The binder, an antibody Fv, covers a surface of a bacterial antibiotic biosynthesis monooxygenase where loops meet strand and helix segments. The patch mixes aromatic and aliphatic side chains with several acidic residues and some arginines.

Target sequence: MSEPTASSERPAPPVGSVVRLWHGWVETVNKDEYIAYMDRSGMAGYRETPGNRGAYIMSRDHEDGRSTIVTVSYWESFDAIRAFAGDEIDRARFYPEDDQFLVDREWIVTHYTVGA

Starting design: VH: DVQLQESGPSLVKPSQTLSLTCSVTGDSSTIEFLSWIRKFPGNRLEYMGYVSYKGKAKYNPSLKSRISITRDTSKNQYYLDLNSVTTEDTATYYCANDMGEYWGQGTLVTVSA VL: DIVLTQSPATLSVTPGNSVSLSCRASQSIENSLHWYQQKSHESPRLLIKAASTLESGIPSRFSGSGSGTDFTLSINSVETEDFGMYFCQQLLRSPLTFGGGTKLEIK

The two are predicted to dock like this:
Amino acid sequence: MSEPTASSERPAPPVGSVVRLWHGWVETVNKDEYIAYMDRSGMAGYRETPGNRGAYIMSRDHEDGRSTIVTVSYWESFDAIRAFAGDEIDRARFYPEDDQFLVDREWIVTHYTVGA
Amino acid sequence: DVQLQESGPSLVKPSQTLSLTCSVTGDSSTIEFLSWIRKFPGNRLEYMGYVSYKGKAKYNPSLKSRISITRDTSKNQYYLDLNSVTTEDTATYYCANDMGEYWGQGTLVTVSA
Amino acid sequence: DIVLTQSPATLSVTPGNSVSLSCRASQSIENSLHWYQQKSHESPRLLIKAASTLESGIPSRFSGSGSGTDFTLSINSVETEDFGMYFCQQLLRSPLTFGGGTKLEIK
Repeated sequence: MSEPTASSERPAPPVGSVVRLWHGWVETVNKDEYIAYMDRSGMAGYRETPGNRGAYIMSRDHEDGRSTIVTVSYWESFDAIRAFAGDEIDRARFYPEDDQFLVDREWIVTHYTVGA
Repeated sequence: DVQLQESGPSLVKPSQTLSLTCSVTGDSSTIEFLSWIRKFPGNRLEYMGYVSYKGKAKYNPSLKSRISITRDTSKNQYYLDLNSVTTEDTATYYCANDMGEYWGQGTLVTVSA
Repeated sequence: DIVLTQSPATLSVTPGNSVSLSCRASQSIENSLHWYQQKSHESPRLLIKAASTLESGIPSRFSGSGSGTDFTLSINSVETEDFGMYFCQQLLRSPLTFGGGTKLEIK
């Protein structure tokens, strides 16, 4: 049984790295389709940007038939994020198909510095 | 730069439809989402909703089926329709972009018999 | 709906003094808060984005702080042109909502 090599290819971000976090909400029935769309659109764009150290999509289903979507991305620095997002790094960037999926969205993206 | 300007009637009778236009001049590509906001007497602001550049709109639930926000990209214009108005809809109406960097000058609409 | 409570409703100040205006959210909104100024006969003017980022062209005497539920707009050495209404707005969840405003007036 062969071991996947993914974990050896994604070392932990060093202290001082920046995490970019965004939340959106969709109908649960559309969740998988939206995740696939984001993976090939926004997340692919992150991963292609120099200084990106990883980009992931997470979800949580709720009893009301909606799901929270979270995007988490790791970056060497704020300057690396500016290369993707421009000087207004806190502004969320949306792709055309987001409108047909998102029932609600964060307009402001939050950033955290890795402390440990 | 970009400029936003509201236009439409200043007086509307109860039960009628309030219809306003937001005209965009300058670098209209800067506007990805166009919002309508109103300010009631007494300085209360209410976010009414928005329309995206793809024409999808999202509305404040308090306005439900009374509101329609649309766009005409060939004219760089955005429209607000608010049906079945009452005197409680008297307010100054503004258009603005999604992050609030650009606002029109506002237009006062009075709903009176 | 997320309720934003601004206090005080009215703040009287002598030009040259510094002031702080409060905005409290009914639930955590992280840093998803804008501050606006609206003078008489003018449209709202964006001052602070994302709780603490000064908008281009806004004097450095304005600053924003806070996260979660408690936010503050500070004006260091108030000038006569600063009098007017101040509003906060949350941008976390629909419907987007505004605070009730603080009127800054000359003492």

Numbering is sequential along each chain and follows no antibody scheme. All structures and binding effects here are model predictions, and experiments might give different results.

At the start, target W107 is surrounded by VH F33, Y50 and D98 and VL L91 and L96, while target I108 rests against VH M99 and VL S32, H34 and A50. This design is the initial running best, and each variant is made from and compared with the running best of the moment.

The first variant combines F to R at position 33 and K to R at position 56 of VH with S to L at position 32 of VL. Predicted affinity decreases sharply. Beforehand, VH F33 lies against target F94, R105 and W107, VH K56 against target D99, and VL S32 against target I108. The variant cannot be placed reliably, so its contacts are unknown. Replacing an aromatic ring with a positive charge near target R105 is one plausible cost.

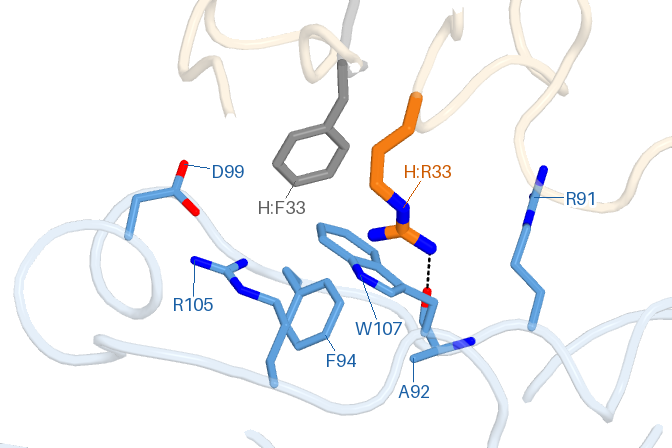
VH F to R at position 33, with the old side chain gray, the new one orange, and target residues including F94, R105 and W107 blue. Here and below, any dashes link polar atoms that lie close in one sampled model; a bond that most other predictions lack is treated as absent in the text.

Mutating L to K at position 92 of VL is expected to enhance affinity greatly. The leucine only rests against target E106, whereas lysine keeps that contact and adds a salt bridge. Its hydrocarbon stem and charged tip appear well matched to this acidic neighbor. The variant becomes the running best.

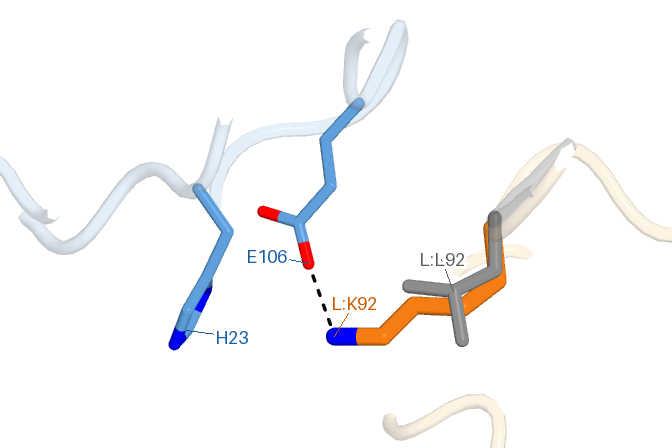
VL L to K at position 92, beside target H23 and E106.

In VL, S to A at position 32 together with R to S at position 93 is expected to hurt considerably. VL A32 still touches target I108. VL R93, however, lies against target W25 and forms a salt bridge with target D104, while the short serine only grazes D104. That loss of reach is the likelier cause, although the mutations are not separated.

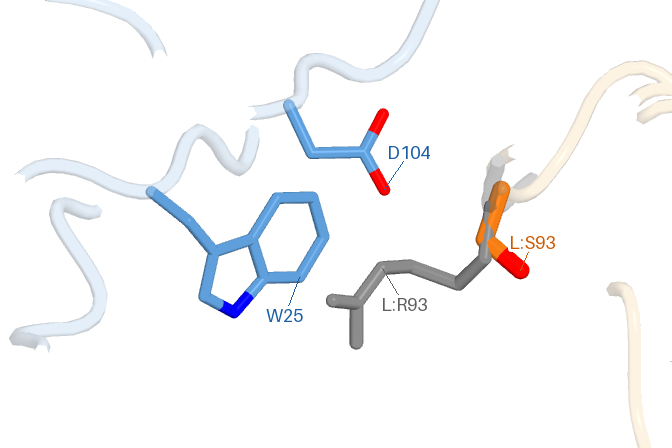
VL R to S at position 93, with target W25 and D104.

With S to V at position 52 and N to D at position 97 of VH, predicted affinity falls steeply. VH S52 hydrogen bonds to target D99, and valine replaces that bond with a nonpolar contact, probably a poor exchange beside a carboxylate. VH residue 97 only brushes target R91 in either form, so its new charge earns no salt bridge.

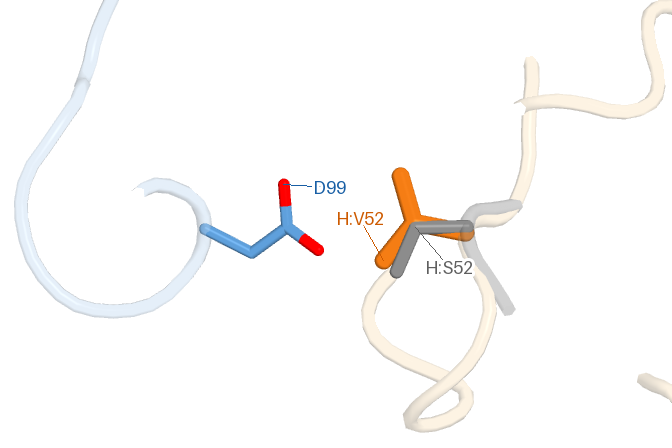
VH S to V at position 52, next to target D99.

The next variant carries D to Q at position 98 of VH, plus S to M at position 32 and L to F at position 96 of VL. It is expected to reduce affinity. VH Q98 stays against target W107 but lacks the aspartate's salt bridge to target R91. VL M32 reaches target E106 as well as I108, and VL F96 remains on target W107. Elsewhere, VH gains contacts with target P96, D99 and V103, but VL S94 loses its hydrogen bonding to target D104. The bulkier side chains may shift how the binder sits.

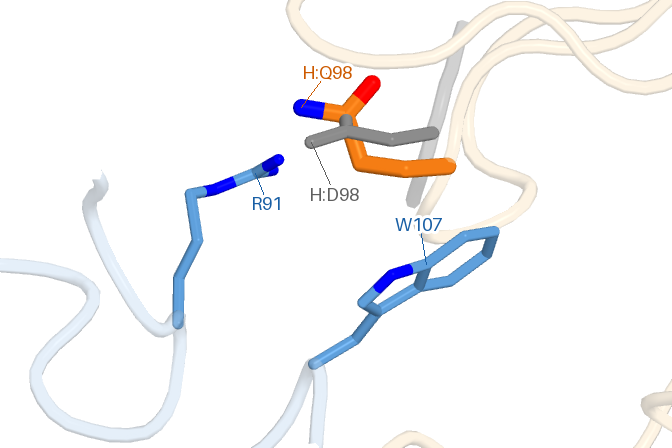
VH D to Q at position 98, with target R91 and W107.

Changing Y to N at position 53 of VH leaves predicted affinity about the same. The tyrosine skims target Y95 and P96, and asparagine makes no lasting contact, suggesting that this peripheral position contributes little. The running best keeps its tyrosine.

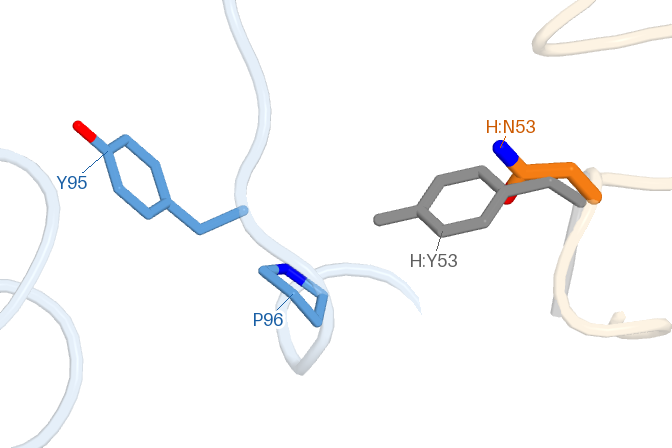
VH Y to N at position 53, near target Y95 and P96.

On its own, S to E at position 32 of VL causes a large decrease in predicted affinity. The serine sits against target I108, and no dependable binding arrangement emerges for the glutamate variant. A longer, negative side chain would plausibly fit badly beside that hydrophobic residue and the nearby acidic target E106.

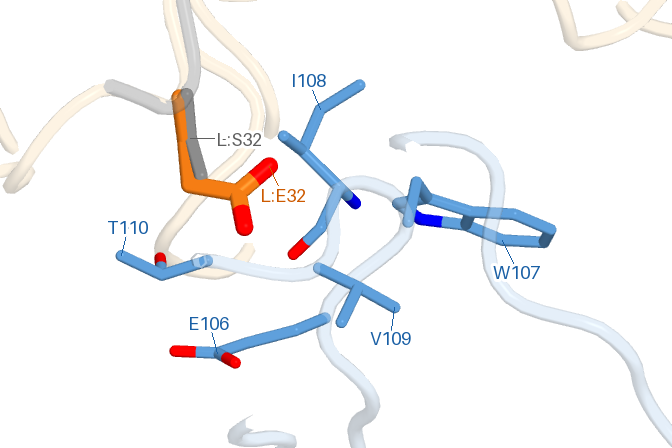
VL S to E at position 32, overlaid on the earlier design's pose, with target E106 through T110.

Another variant joins Y to L at position 53 of VH with A to D at position 50 and R to K at position 93 of VL. The combination is expected to hurt badly. Its placement is too uncertain to reveal new contacts. In the running best, VH Y53 is peripheral, VL A50 touches target D90 and I108, and VL R93 engages target W25 and D104. An aspartate facing target D90 could be repelled, and the lysine may not reproduce the arginine's contacts.

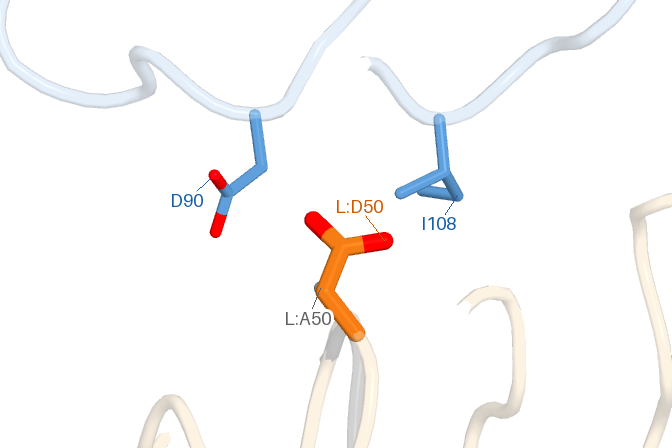
VL A to D at position 50, overlaid on the earlier design's pose, with target D90 and I108.

When S to R at position 52 and N to W at position 97 of VH accompany R to T at position 93 of VL, predicted affinity decreases greatly. VH R52 trades the hydrogen bond to target D99 for a salt bridge, but brings its charge close to target R105. VH W97 finds no stable partner, and VL T93 keeps target W25 while losing the bridge to D104. VH F33 and D98 also part from target R105 and W107, respectively. The new salt bridge apparently cannot offset these costs.

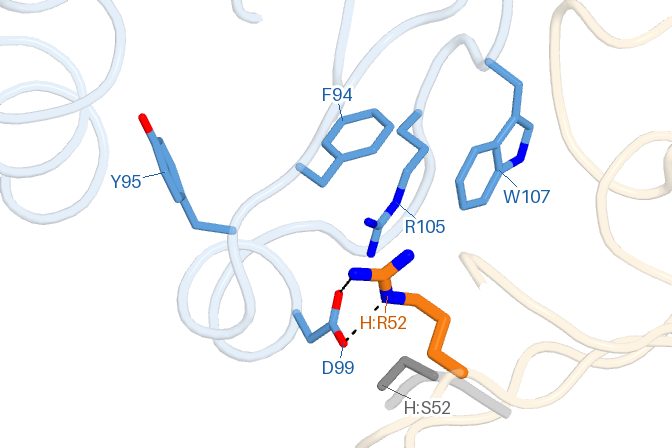
VH S to R at position 52, among target F94, Y95, D99, R105 and W107.

Pairing S to N at position 52 of VH with R to K at position 93 of VL is expected to reduce affinity strongly. VH N52 preserves the hydrogen bond to target D99, and VH Y50 gains bonds to target D99 and R105, though VH F33 leaves R105. VL K93 loses target W25 and the salt bridge to D104, which it scarcely reaches. Positive charge alone therefore seems insufficient at this VL position.

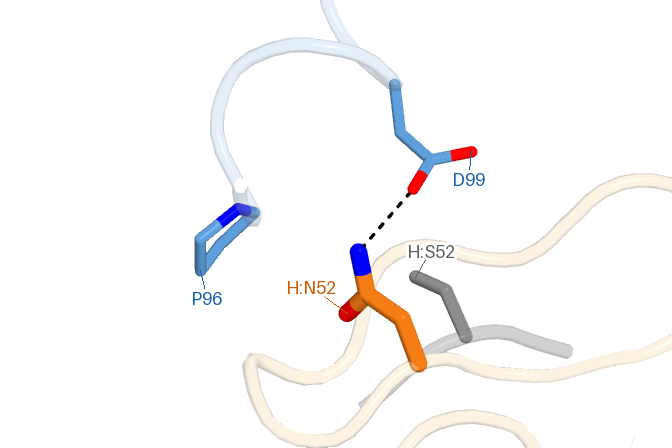
VH S to N at position 52, with target P96 and D99.

In VH, K to N at position 54 along with D to M at position 98 is expected to help. The lysine simply leans on target P96, while asparagine also hydrogen bonds to that residue's backbone and to target D99. VH M98 stays on target W107 without the salt bridge to target R91, and VL L96 slips off W107. The new hydrogen bonds, a less polar neighbor for the tryptophan, or both may explain the gain. Both mutations enter the running best.

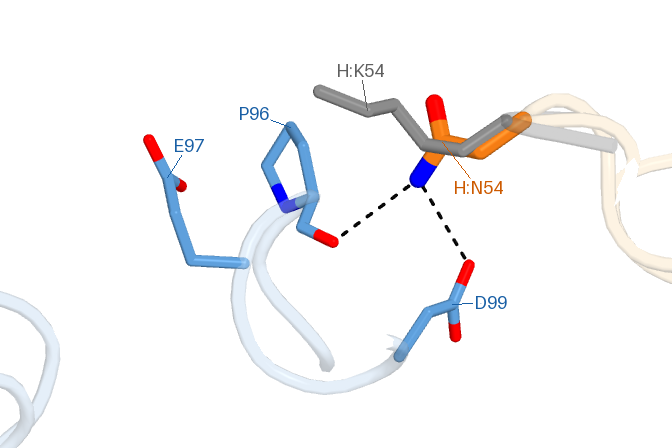
VH K to N at position 54, with target P96, E97 and D99.

After K to R at position 92 and R to S at position 93 of VL, predicted affinity decreases. VL R92 maintains the salt bridge to target E106, but VL S93 gives up target W25 and the bridge to D104. That loss probably dominates, even though VL E30 moves clear of target E106 and hydrogen bonds to target Y112.

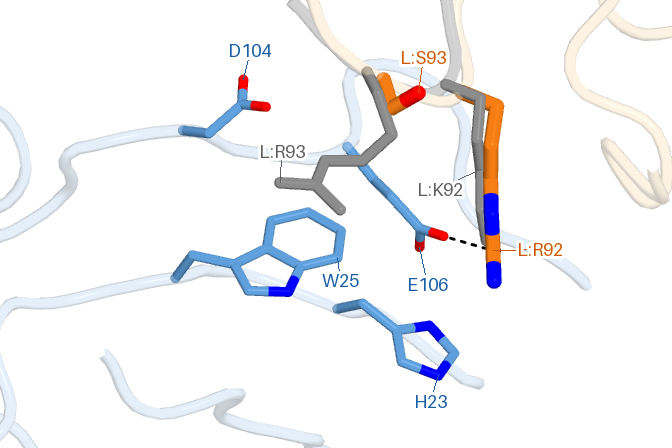
VL K to R at position 92 and R to S at position 93, with target H23, W25, D104 and E106.

A variant with N to L at position 31 and K to L at position 92 of VL is expected to hurt. Both leucines keep touching their partners, but VL residue 31 loses its hydrogen bond to target T110 and VL residue 92 its salt bridge to target E106. The result agrees with the earlier isolated benefit of VL K92, leaving the share of VL N31 unresolved.

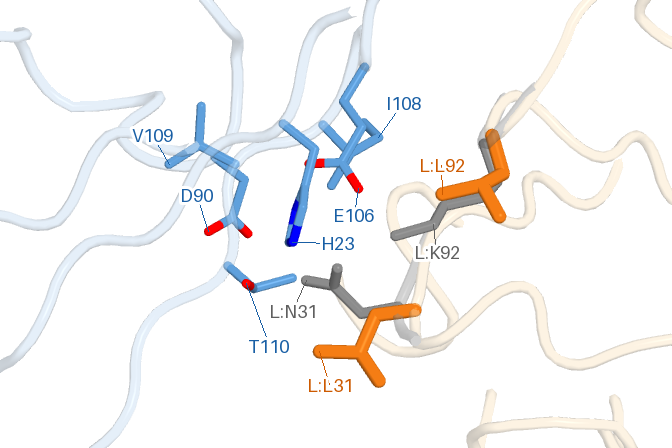
VL K to L at position 92 and N to L at position 31, with target residues including E106 and T110.

Combining M to V at position 98 of VH with E to P at position 30 and S to G at position 32 of VL increases predicted affinity. VH V98 still meets target W107. VL P30 gives up a hydrogen bond to target T110 but removes a negative charge near target E106, and VL G32 hardly touches target I108. Meanwhile, VL N31 bonds to the backbone of target V109, VL L91 forms a backbone-to-backbone hydrogen bond with target W107, and VL L96 returns to that tryptophan, although VH N54 no longer rests on target P96. Less repulsion and bulk may let VL settle closer, but no single mutation can be credited. This variant becomes the running best.

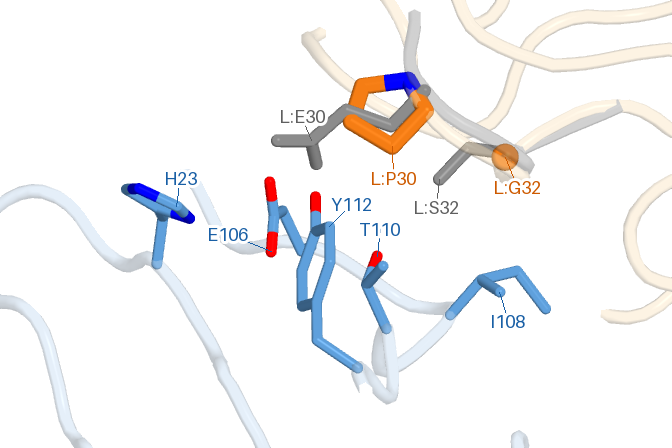
VL E to P at position 30 and S to G at position 32, with target H23, E106, I108, T110 and Y112.

The mutation Y to F at position 50 of VH is expected to be roughly neutral. Either ring lies against target W107, so the hydroxyl appears dispensable. VH N54 regains its close contact with target P96, but the mutation is not carried forward.

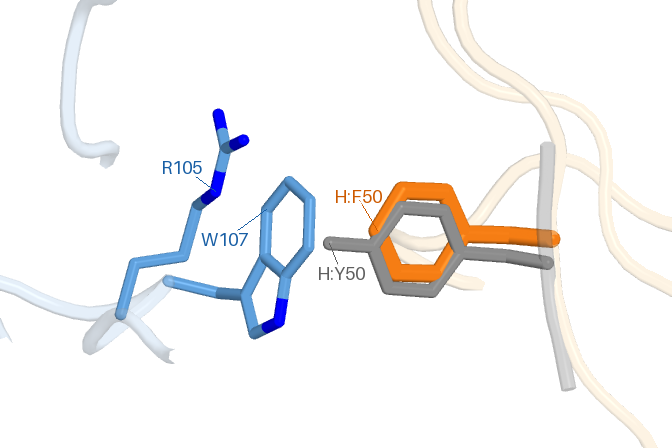
VH Y to F at position 50, beside target R105 and W107.

With Y to S at position 53 of VH and R to N at position 93 of VL, predicted affinity holds about steady. VH S53 loses only a glancing contact with target P96. VL N93 stays against target W25 and replaces the salt bridge to D104 with a hydrogen bond, suggesting that engaging both partners matters more than charge. The running best is unchanged.

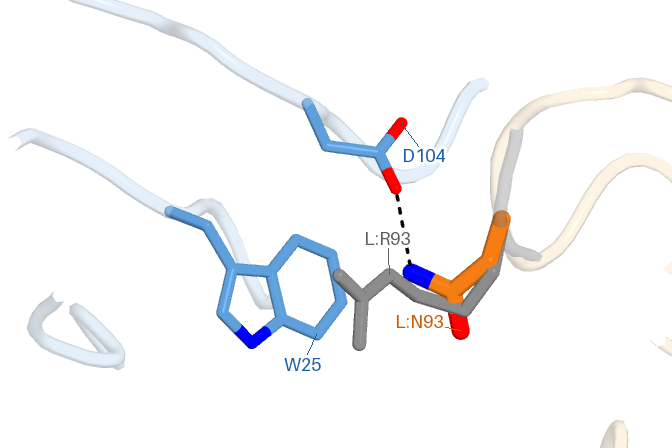
VL R to N at position 93, with target W25 and D104.

Introducing K to L at position 58 of VH and N to S at position 31 of VL makes little difference to predicted affinity. VH L58 largely withdraws from target V103, and VL S31 keeps a hydrogen bond to target T110 but loses the one to V109. A new bond from VH K56 to the backbone of target D99 may compensate. Neither mutation is retained.

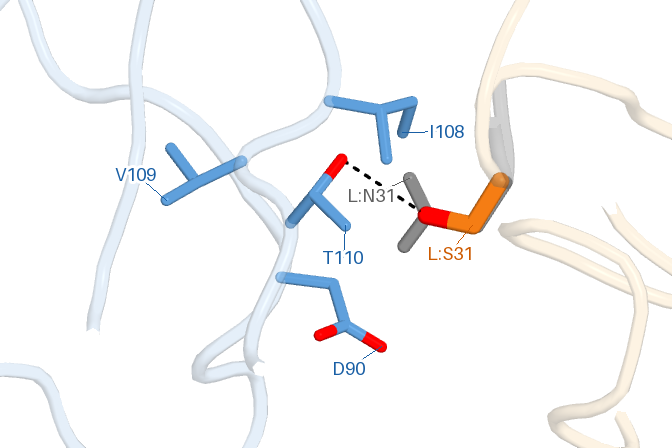
VL N to S at position 31, with target D90, I108, V109 and T110.

The best design overall carries VH N54 and V98 and VL P30, G32 and K92. Its predicted affinity is far higher than that of the starting design, and its interface is modelled with confidence.

Final design: VH: DVQLQESGPSLVKPSQTLSLTCSVTGDSSTIEFLSWIRKFPGNRLEYMGYVSYNGKAKYNPSLKSRISITRDTSKNQYYLDLNSVTTEDTATYYCANVMGEYWGQGTLVTVSA VL: DIVLTQSPATLSVTPGNSVSLSCRASQSIPNGLHWYQQKSHESPRLLIKAASTLESGIPSRFSGSGSGTDFTLSINSVETEDFGMYFCQQLKRSPLTFGGGTKLEIK

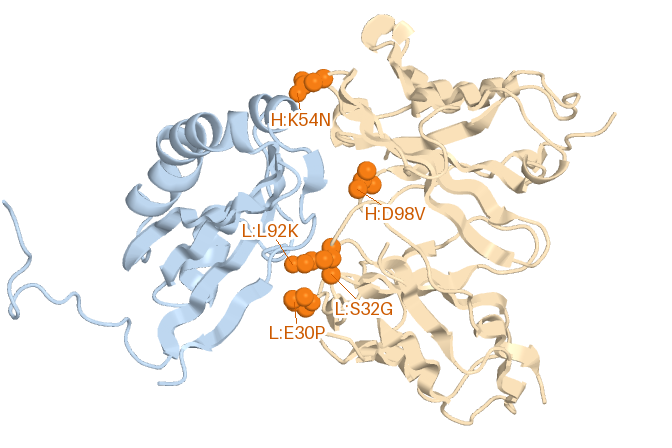
The whole final complex, with the target pale blue, the binder pale orange, and side chains that differ from the start shown as orange spheres.

The predictions favor a binder that surrounds target W107 with aromatic and aliphatic side chains, here VH F33, Y50 and V98 and VL L91 and L96, and offers suitable partners to the surrounding acids. The clearest preference is for a long, positive side chain at VL position 92, opposite target E106. Small hydrogen-bonding residues at VH positions 52 and 54 appear to suit target D99, while VL position 93 seems to need both contact with target W25 and a polar bond to D104, as arginine or asparagine provides. VL K49 and VH E101 retain salt bridges to target E88 and R91, respectively, though their contributions are untested.

Along target E106 to T110, the predictions favor compact, uncharged residues at VL positions 30 to 32, with a hydrogen-bonding group at 31, although most of this evidence comes from combined mutations. VH position 53 appears tolerant, and VH position 50 accepts tyrosine or phenylalanine. The predictions argue against glutamate at VL position 32 and, less directly, against bulk there, an acid at VL position 50 facing target D90, arginine near target R105, and nonpolar replacements for the side chains that bond to target D99 and E106.